Researcher: The target is a mannose-6-phosphate isomerase type II C-terminal domain-containing protein from the Parcubacteria group: MEHEIKKETRPWGEFVQYVFNEKCTVKIITVKKGEELSLQSHENRDELWVAIDNDLKVELDGREIFPKREDIVFIPRKSKHRLSAPNKKGRILEVSFGDFDEKDEIRYEDKYGRK

The starting antibody Fv is: VH: QVQLTESGPGLVAPSQSLSITCTVSGFKLFVYEVHWVRQPPGKGLEWLVVIDFNGNKSYNSALKSRLSISKDNSKSQVFLKMNSLQTDDTAMYYCARGYGPDYWGQGTTLTVSS VL: DIELTQSPATLSVTPGDSVSLSCRASQSVWKFLHWYQQKSHESPRLLIKYATELESGIPSRFSGSGSGTDFTLSINSVETEDFGMYFCQQFWDVPYTFGGGTKLEIK

Where do they meet?

Modeller: The heavy chain, HC, covers a hydrophobic patch around target Ile5, Val16, Ile72 and Phe74. The light chain, LC, meets target Lys78, Lys80 and Tyr108, and both reach target Arg63. All structures and outcomes here are computed predictions, not measurements. Numbering is sequential along each chain, and residues without HC or LC are the target's.

Researcher: What do HC Glu33Asn and LC Tyr96Arg do?

Modeller: The glutamate forms a salt bridge with Arg63, while the tyrosine hydrogen-bonds to Arg63 and the Asp61 backbone. Predicted affinity is far lower after the swaps, and no reliable pose emerges. Removing an acid and adding a positive charge beside Arg63 probably creates repulsion.

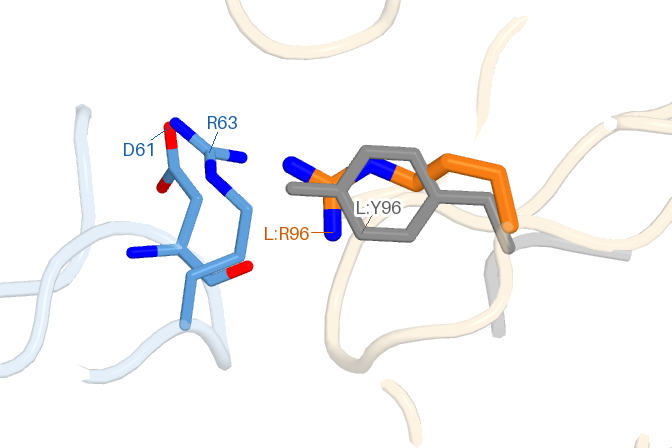
LC Tyr96Arg overlaid on the earlier pose, with the old side chain gray, the new one orange, and target Asp61 and Arg63 blue. Dashes in these pictures mark polar contacts in a single prediction; the text goes by what most predictions agree on, which may be fewer bonds.

Researcher: And LC Phe91Asn, on the starting design?

Modeller: The phenylalanine only grazes Asp61. The modelled interaction gets much stronger, making this the running best. Asparagine also just grazes Asp61. LC Glu53 no longer sits near the like-charged Glu43, which may help, but the contacts don't explain so large a gain.

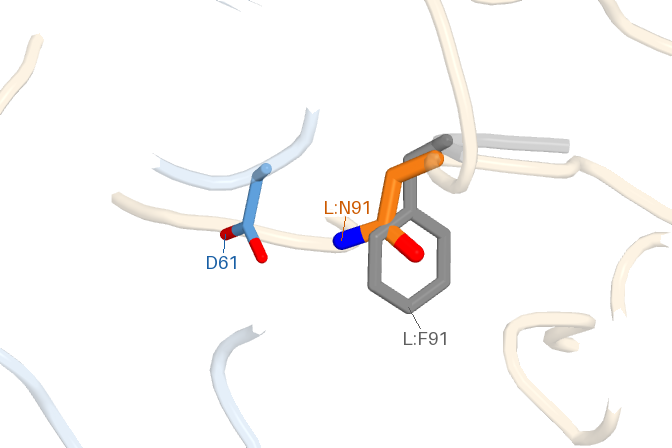
LC Phe91Asn beside target Asp61.

Researcher: What about adding HC Asp52Glu and HC Phe53Asn?

Modeller: The aspartate scarcely reaches Ile65, and the phenylalanine rests against Leu60, Ile65, Ile72 and Val73. This step gives a better predicted binder, and both swaps carry forward. Glutamate lies against Ile65 and salt-bridges Arg63, asparagine hydrogen-bonds to the Ile72 backbone, and HC Asn54 switches its bond from that backbone to Asp71. These polar contacts may outweigh the lost ring.

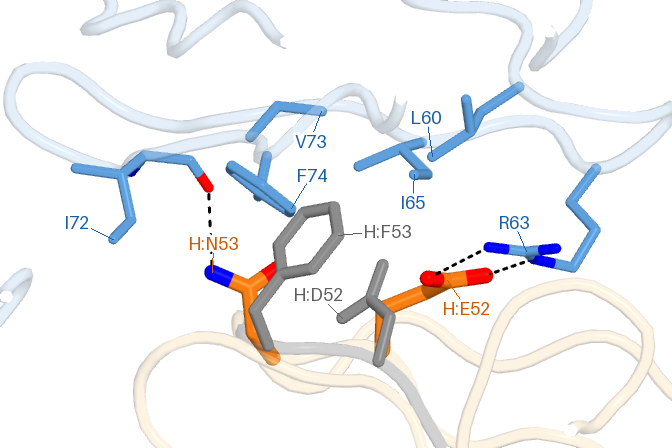
HC Asp52Glu and HC Phe53Asn among target Leu60, Arg63, Ile65 and Ile72.

Researcher: How does LC Trp30Leu fare?

Modeller: The tryptophan lies against Tyr108. With leucine, predicted affinity is much lower. The contact survives, but a small branched side chain probably cannot replace a broad aromatic face.

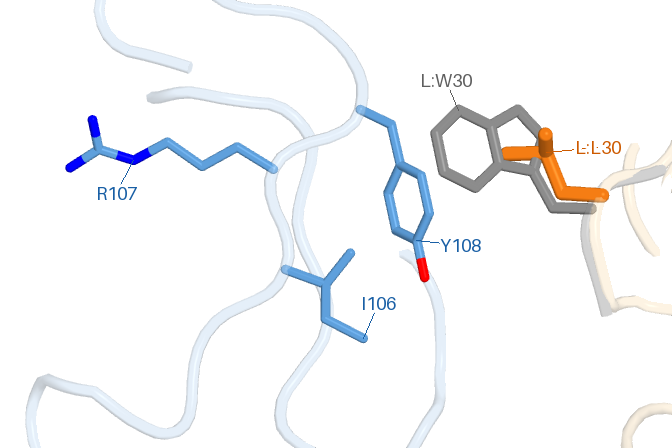
LC Trp30Leu near target Ile106, Arg107 and Tyr108.

Researcher: HC Glu52Asp with HC Tyr99Phe?

Modeller: The glutamate contacts Arg63 and Ile65, and the tyrosine touches Pro76. The modelled interaction gets weaker. Aspartate loses the salt bridge, apparently for lack of reach, while phenylalanine leaves Pro76 and only brushes Asp61. Either loss could matter.

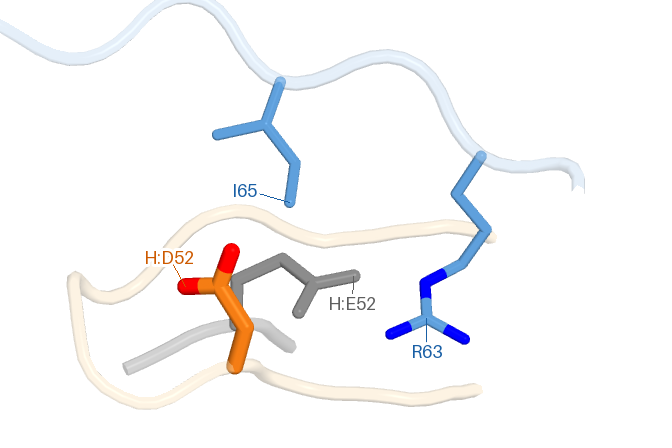
HC Glu52Asp beside target Arg63 and Ile65.

Researcher: What follows from LC Tyr50Arg and LC Trp92Tyr?

Modeller: The tyrosine rests on Lys78. The tryptophan sits against Lys80 and Tyr108, with its backbone hydrogen-bonded to Lys80. The result is a far poorer predicted binder. Neither replacement holds a stable contact, so lost aromatic packing is a plausible cause.

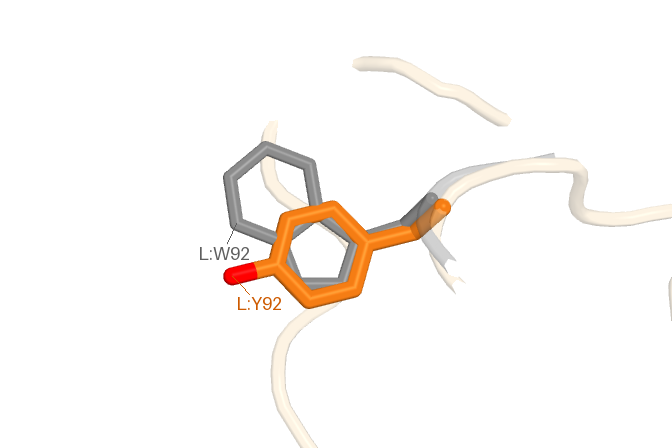
LC Trp92Tyr with the old binder overlaid on the new pose and no target residue near enough to draw.

Researcher: And HC Phe30Arg with LC Tyr96Asp?

Modeller: The phenylalanine nestles among Lys6, Lys7, Val16 and Ile72, and the tyrosine bonds to Asp61 and Arg63. Predicted affinity is far lower, with no trustworthy pose to inspect. Arginine likely suits neither the hydrophobic residues nor the lysines, and an acid near Arg63 fails to rescue the pair.

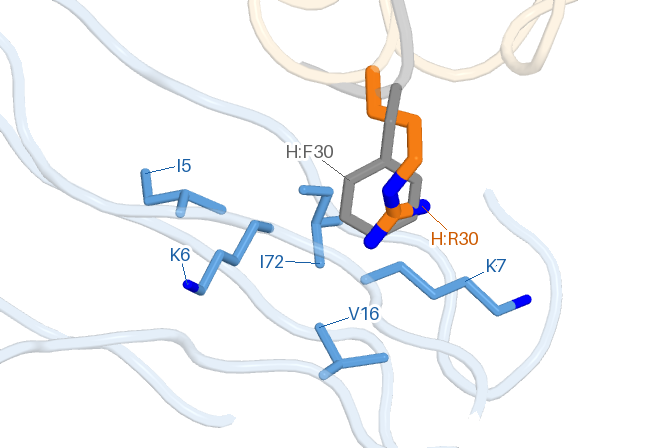
HC Phe30Arg overlaid on the earlier pose, near target Lys6, Lys7, Val16 and Ile72.

Researcher: What about HC Asn54Ser and LC Tyr50Phe?

Modeller: The asparagine hydrogen-bonds to Asp71, and the tyrosine leans on Lys78. Together the swaps make a poorer predicted binder. Phenylalanine keeps its Lys78 contact, whereas serine loses the Asp71 bond, making it the likelier cause.

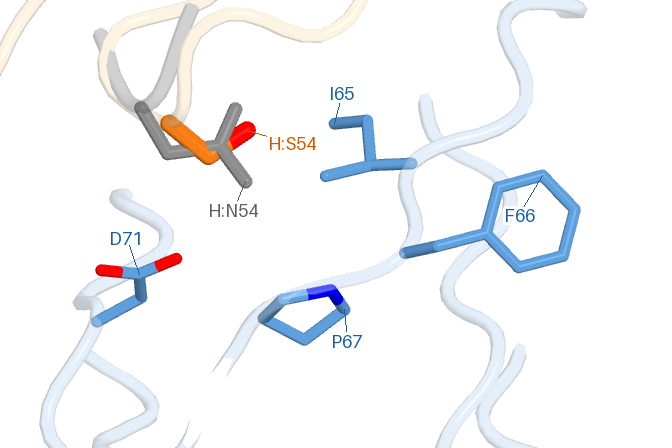
HC Asn54Ser near target Ile65, Phe66, Pro67 and Asp71.

Researcher: LC Asn91His together with LC Tyr96Gln?

Modeller: The asparagine skims Asp61, while the tyrosine bonds to its backbone and to Arg63. The modelled interaction gets much weaker. Histidine remains marginal, glutamine finds no lasting partner, and HC Glu33 loses its Arg63 salt bridge. The tyrosine may help organize the contacts around that arginine.

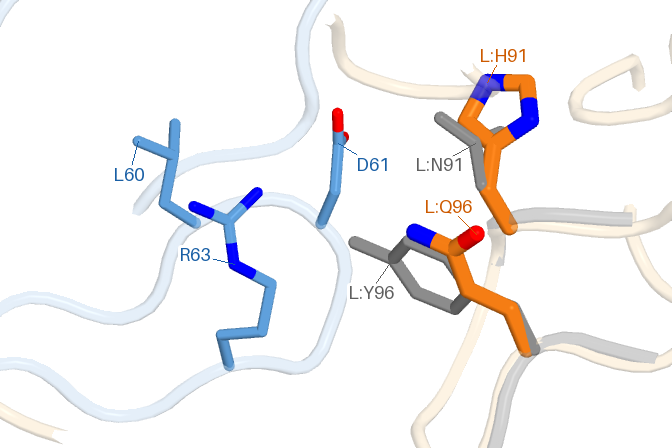
LC Asn91His and LC Tyr96Gln near target Leu60, Asp61 and Arg63.

Researcher: How about HC Glu52Ile and HC Arg97Tyr?

Modeller: Both original residues form salt bridges, the glutamate with Arg63 and the arginine with Glu2. Predicted affinity is lower at this step. Isoleucine keeps only Ile65, and tyrosine makes no consistent contact. Losing the charge pairs probably accounts for it, though their shares are unknown.

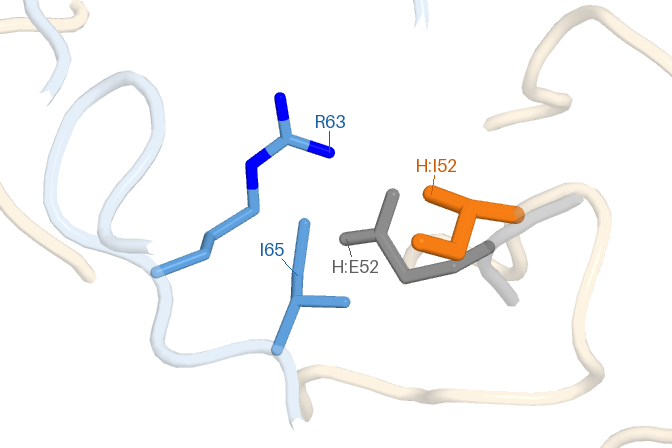
HC Glu52Ile beside target Arg63 and Ile65.

Researcher: What do HC Phe30Trp and HC Asn53Gln change?

Modeller: The phenylalanine occupies the Val16 patch, and the asparagine bonds to the Ile72 backbone. This is a much poorer predicted binder. Tryptophan retains Lys7 and Ile72 but loses Lys6 and Val16, and glutamine loses the backbone bond. One or both may be too large to fit.

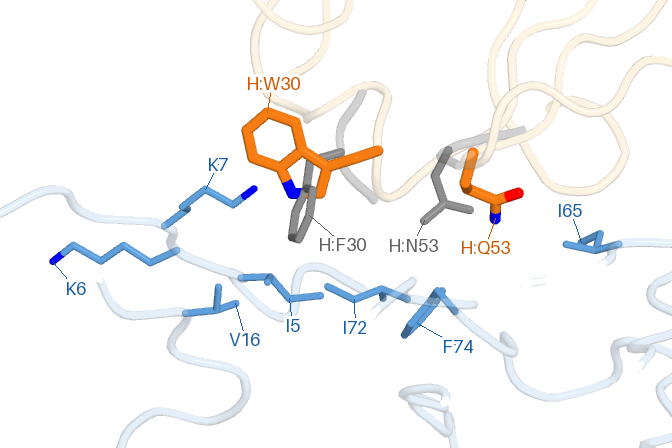
HC Phe30Trp and HC Asn53Gln among target Lys7, Val16, Ile65, Ile72 and Phe74.

Researcher: And LC Lys31Gln with LC Tyr96Gly?

Modeller: The lysine salt-bridges Glu43, and the tyrosine engages Asp61 and Arg63. The modelled interaction gets weaker. Glutamine finds a hydrogen bond to Tyr108, but glycine supplies none of the tyrosine's contacts, which seems the likelier cost.

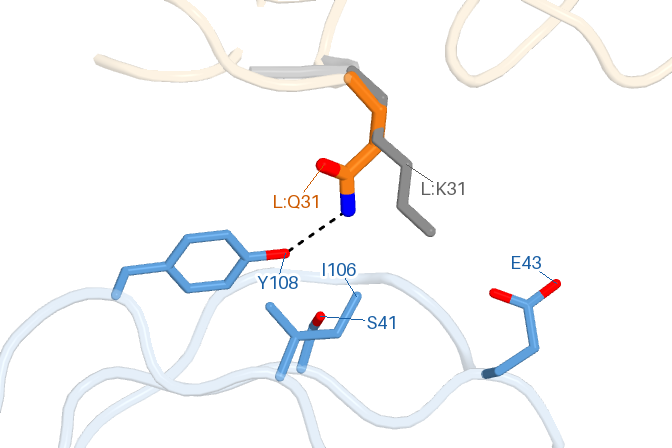
LC Lys31Gln near target Ser41, Glu43, Ile106 and Tyr108.

Researcher: What does HC Asn54Ser do alone?

Modeller: The asparagine touches and hydrogen-bonds to Asp71. Predicted affinity is lower with serine, so this swap hurts even without LC Tyr50Phe. Serine hardly reaches Asp71 and is probably too short to keep the bond.

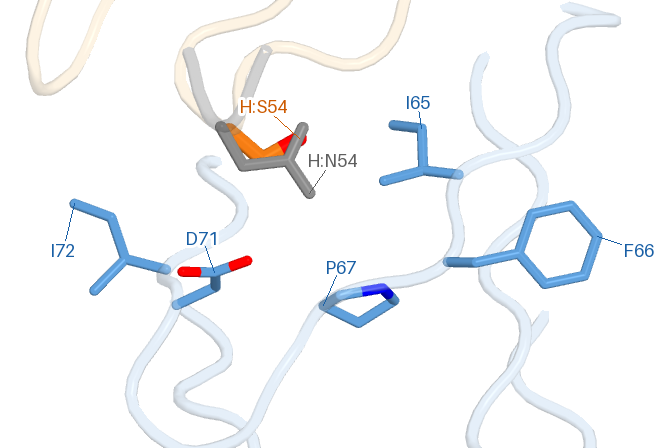
HC Asn54Ser near target Ile65, Asp71 and Ile72.

Researcher: HC Tyr32Phe paired with LC Lys31Gln?

Modeller: The tyrosine hydrogen-bonds to Glu2 and rests on Phe74, while the lysine pairs with Glu43. Predicted affinity is higher, and both swaps join the running best. Phenylalanine keeps Phe74 without the Glu2 bond, and glutamine again bonds to Tyr108. That bond may be worth more than the lost polar contacts, but neither swap is tested alone.

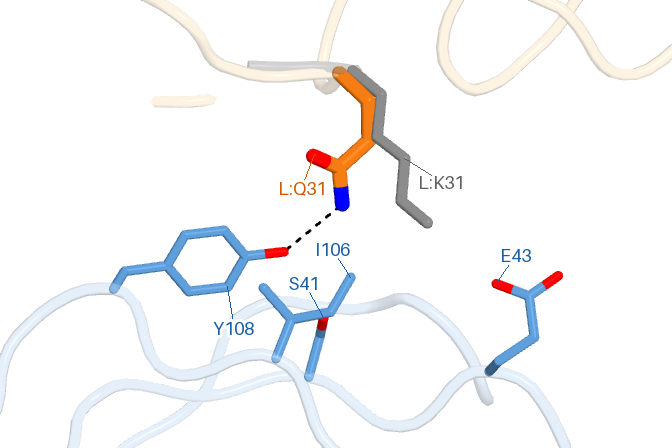
LC Lys31Gln with target Ser41, Glu43, Ile106 and Tyr108.

Researcher: What about LC Asp93Ile?

Modeller: The aspartate only brushes Gly62 and Lys80. Predicted affinity is essentially unchanged, so the running best stands. Isoleucine is equally peripheral, suggesting that this side chain contributes little.

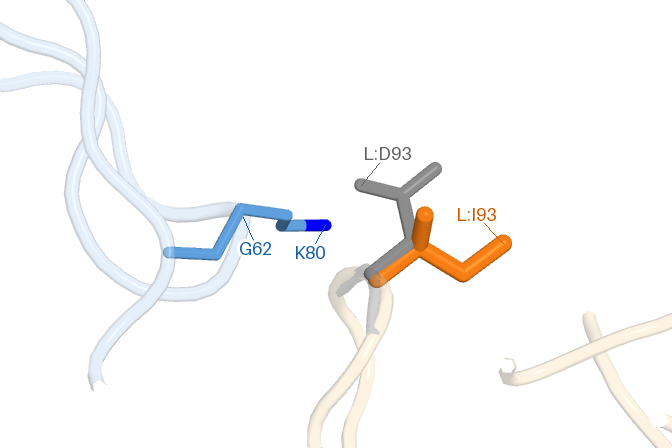
LC Asp93Ile beside target Gly62 and Lys80.

Researcher: And HC Ser58Ile with LC Tyr50Arg?

Modeller: The serine lies at the fringe of Arg63 and Glu64, and the tyrosine rests on Lys78. The pair makes a poorer predicted binder. Isoleucine reaches Arg63, while the new arginine hydrogen-bonds to Ser41 and salt-bridges Glu43. It also presses against the positive Lys78, and that repulsion may outweigh the gains.

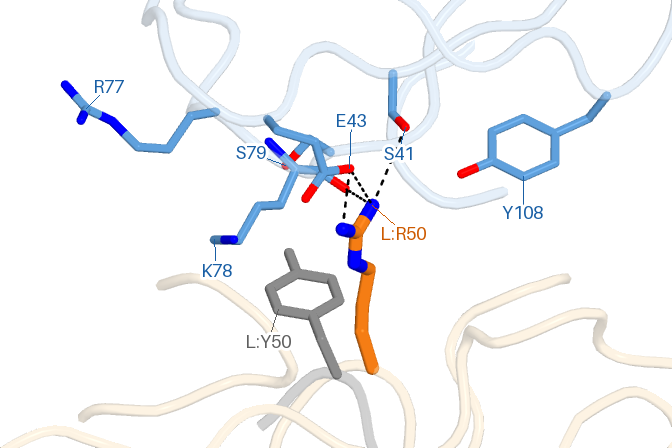
LC Tyr50Arg near target Ser41, Glu43 and Lys78.

Researcher: How does LC Phe32Tyr fare?

Modeller: The phenylalanine contacts Ser79, Lys80 and Tyr108. The modelled interaction stays about the same, and the swap isn't kept. Tyrosine adds hydrogen bonds to Tyr108 and the Lys78 and Lys80 backbones, perhaps only repaying the cost of taking its hydroxyl out of water.

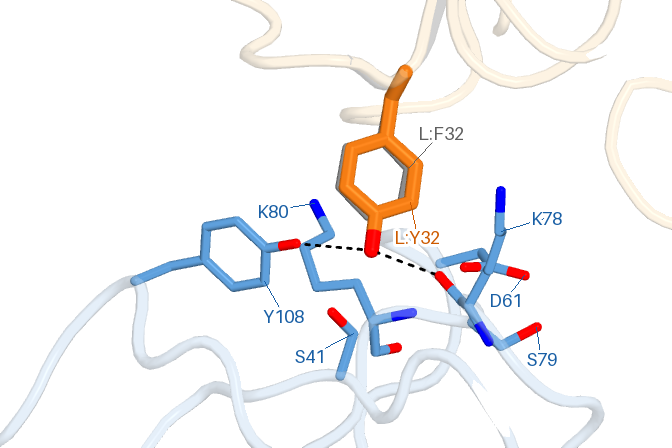
LC Phe32Tyr among target Lys78, Ser79, Lys80 and Tyr108.

Researcher: What about HC Phe30Tyr and HC Ser58His?

Modeller: The phenylalanine sits against Lys6, Lys7, Val16 and Ile72, and the serine skims Arg63 and Glu64. Predicted affinity is much lower. Tyrosine bonds to the Lys7 backbone but leaves Val16 and Ile72, while histidine touches Arg63 and bonds to the Glu64 backbone. The lost hydrophobic packing may dominate, though histidine could contribute.

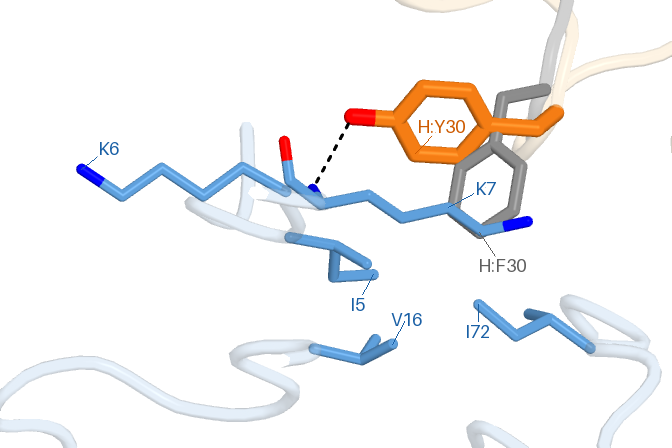
HC Phe30Tyr near target Lys6, Lys7, Val16 and Ile72.

Researcher: Which design is best overall?

Modeller: It carries HC Tyr32Phe, HC Asp52Glu, HC Phe53Asn, LC Lys31Gln and LC Phe91Asn, and is a far better predicted binder than the start: VH: QVQLTESGPGLVAPSQSLSITCTVSGFKLFVFEVHWVRQPPGKGLEWLVVIENNGNKSYNSALKSRLSISKDNSKSQVFLKMNSLQTDDTAMYYCARGYGPDYWGQGTTLTVSS VL: DIELTQSPATLSVTPGDSVSLSCRASQSVWQFLHWYQQKSHESPRLLIKYATELESGIPSRFSGSGSGTDFTLSINSVETEDFGMYFCQQNWDVPYTFGGGTKLEIK

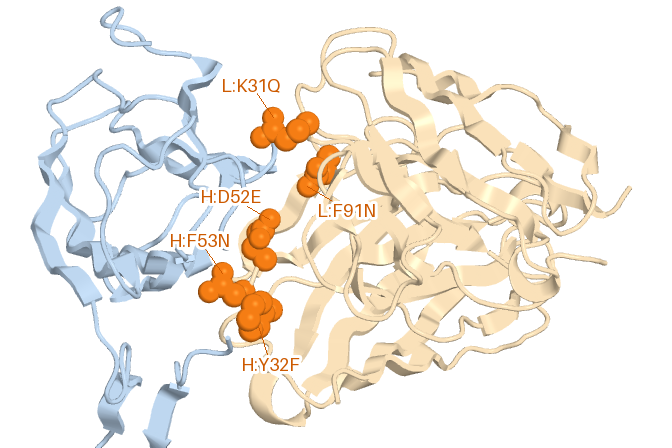
The final complex, with the target pale blue, the binder pale orange and the changed side chains as orange spheres.

Researcher: So what does this target want from a binder?

Modeller: The predictions favor surrounding Arg63 with the long acids HC Glu33 and HC Glu52 and the hydrogen-bonding ring of LC Tyr96. They favor plain phenyl rings on the hydrophobic patch, with HC Phe30 against Val16 and Ile72 and HC Phe32 against Phe74. The aromatics LC Trp30, LC Phe32, LC Tyr50 and LC Trp92 cover Tyr108, Lys78 and Lys80. Amides suit the polar partners: HC Asn53 for the Ile72 backbone, HC Asn54 for Asp71 and LC Gln31 for Tyr108. LC Asn91 is strongly preferred to phenylalanine despite little direct contact.

They argue against shrinking LC Trp30 or HC Asn54. Paired swaps, which are less conclusive, also disfavor replacing HC Phe30 or LC Tyr96, shortening or neutralizing HC Glu52, and putting positive charge beside Arg63 or Lys78. Extra hydrogen bonds alone do not guarantee higher predicted affinity.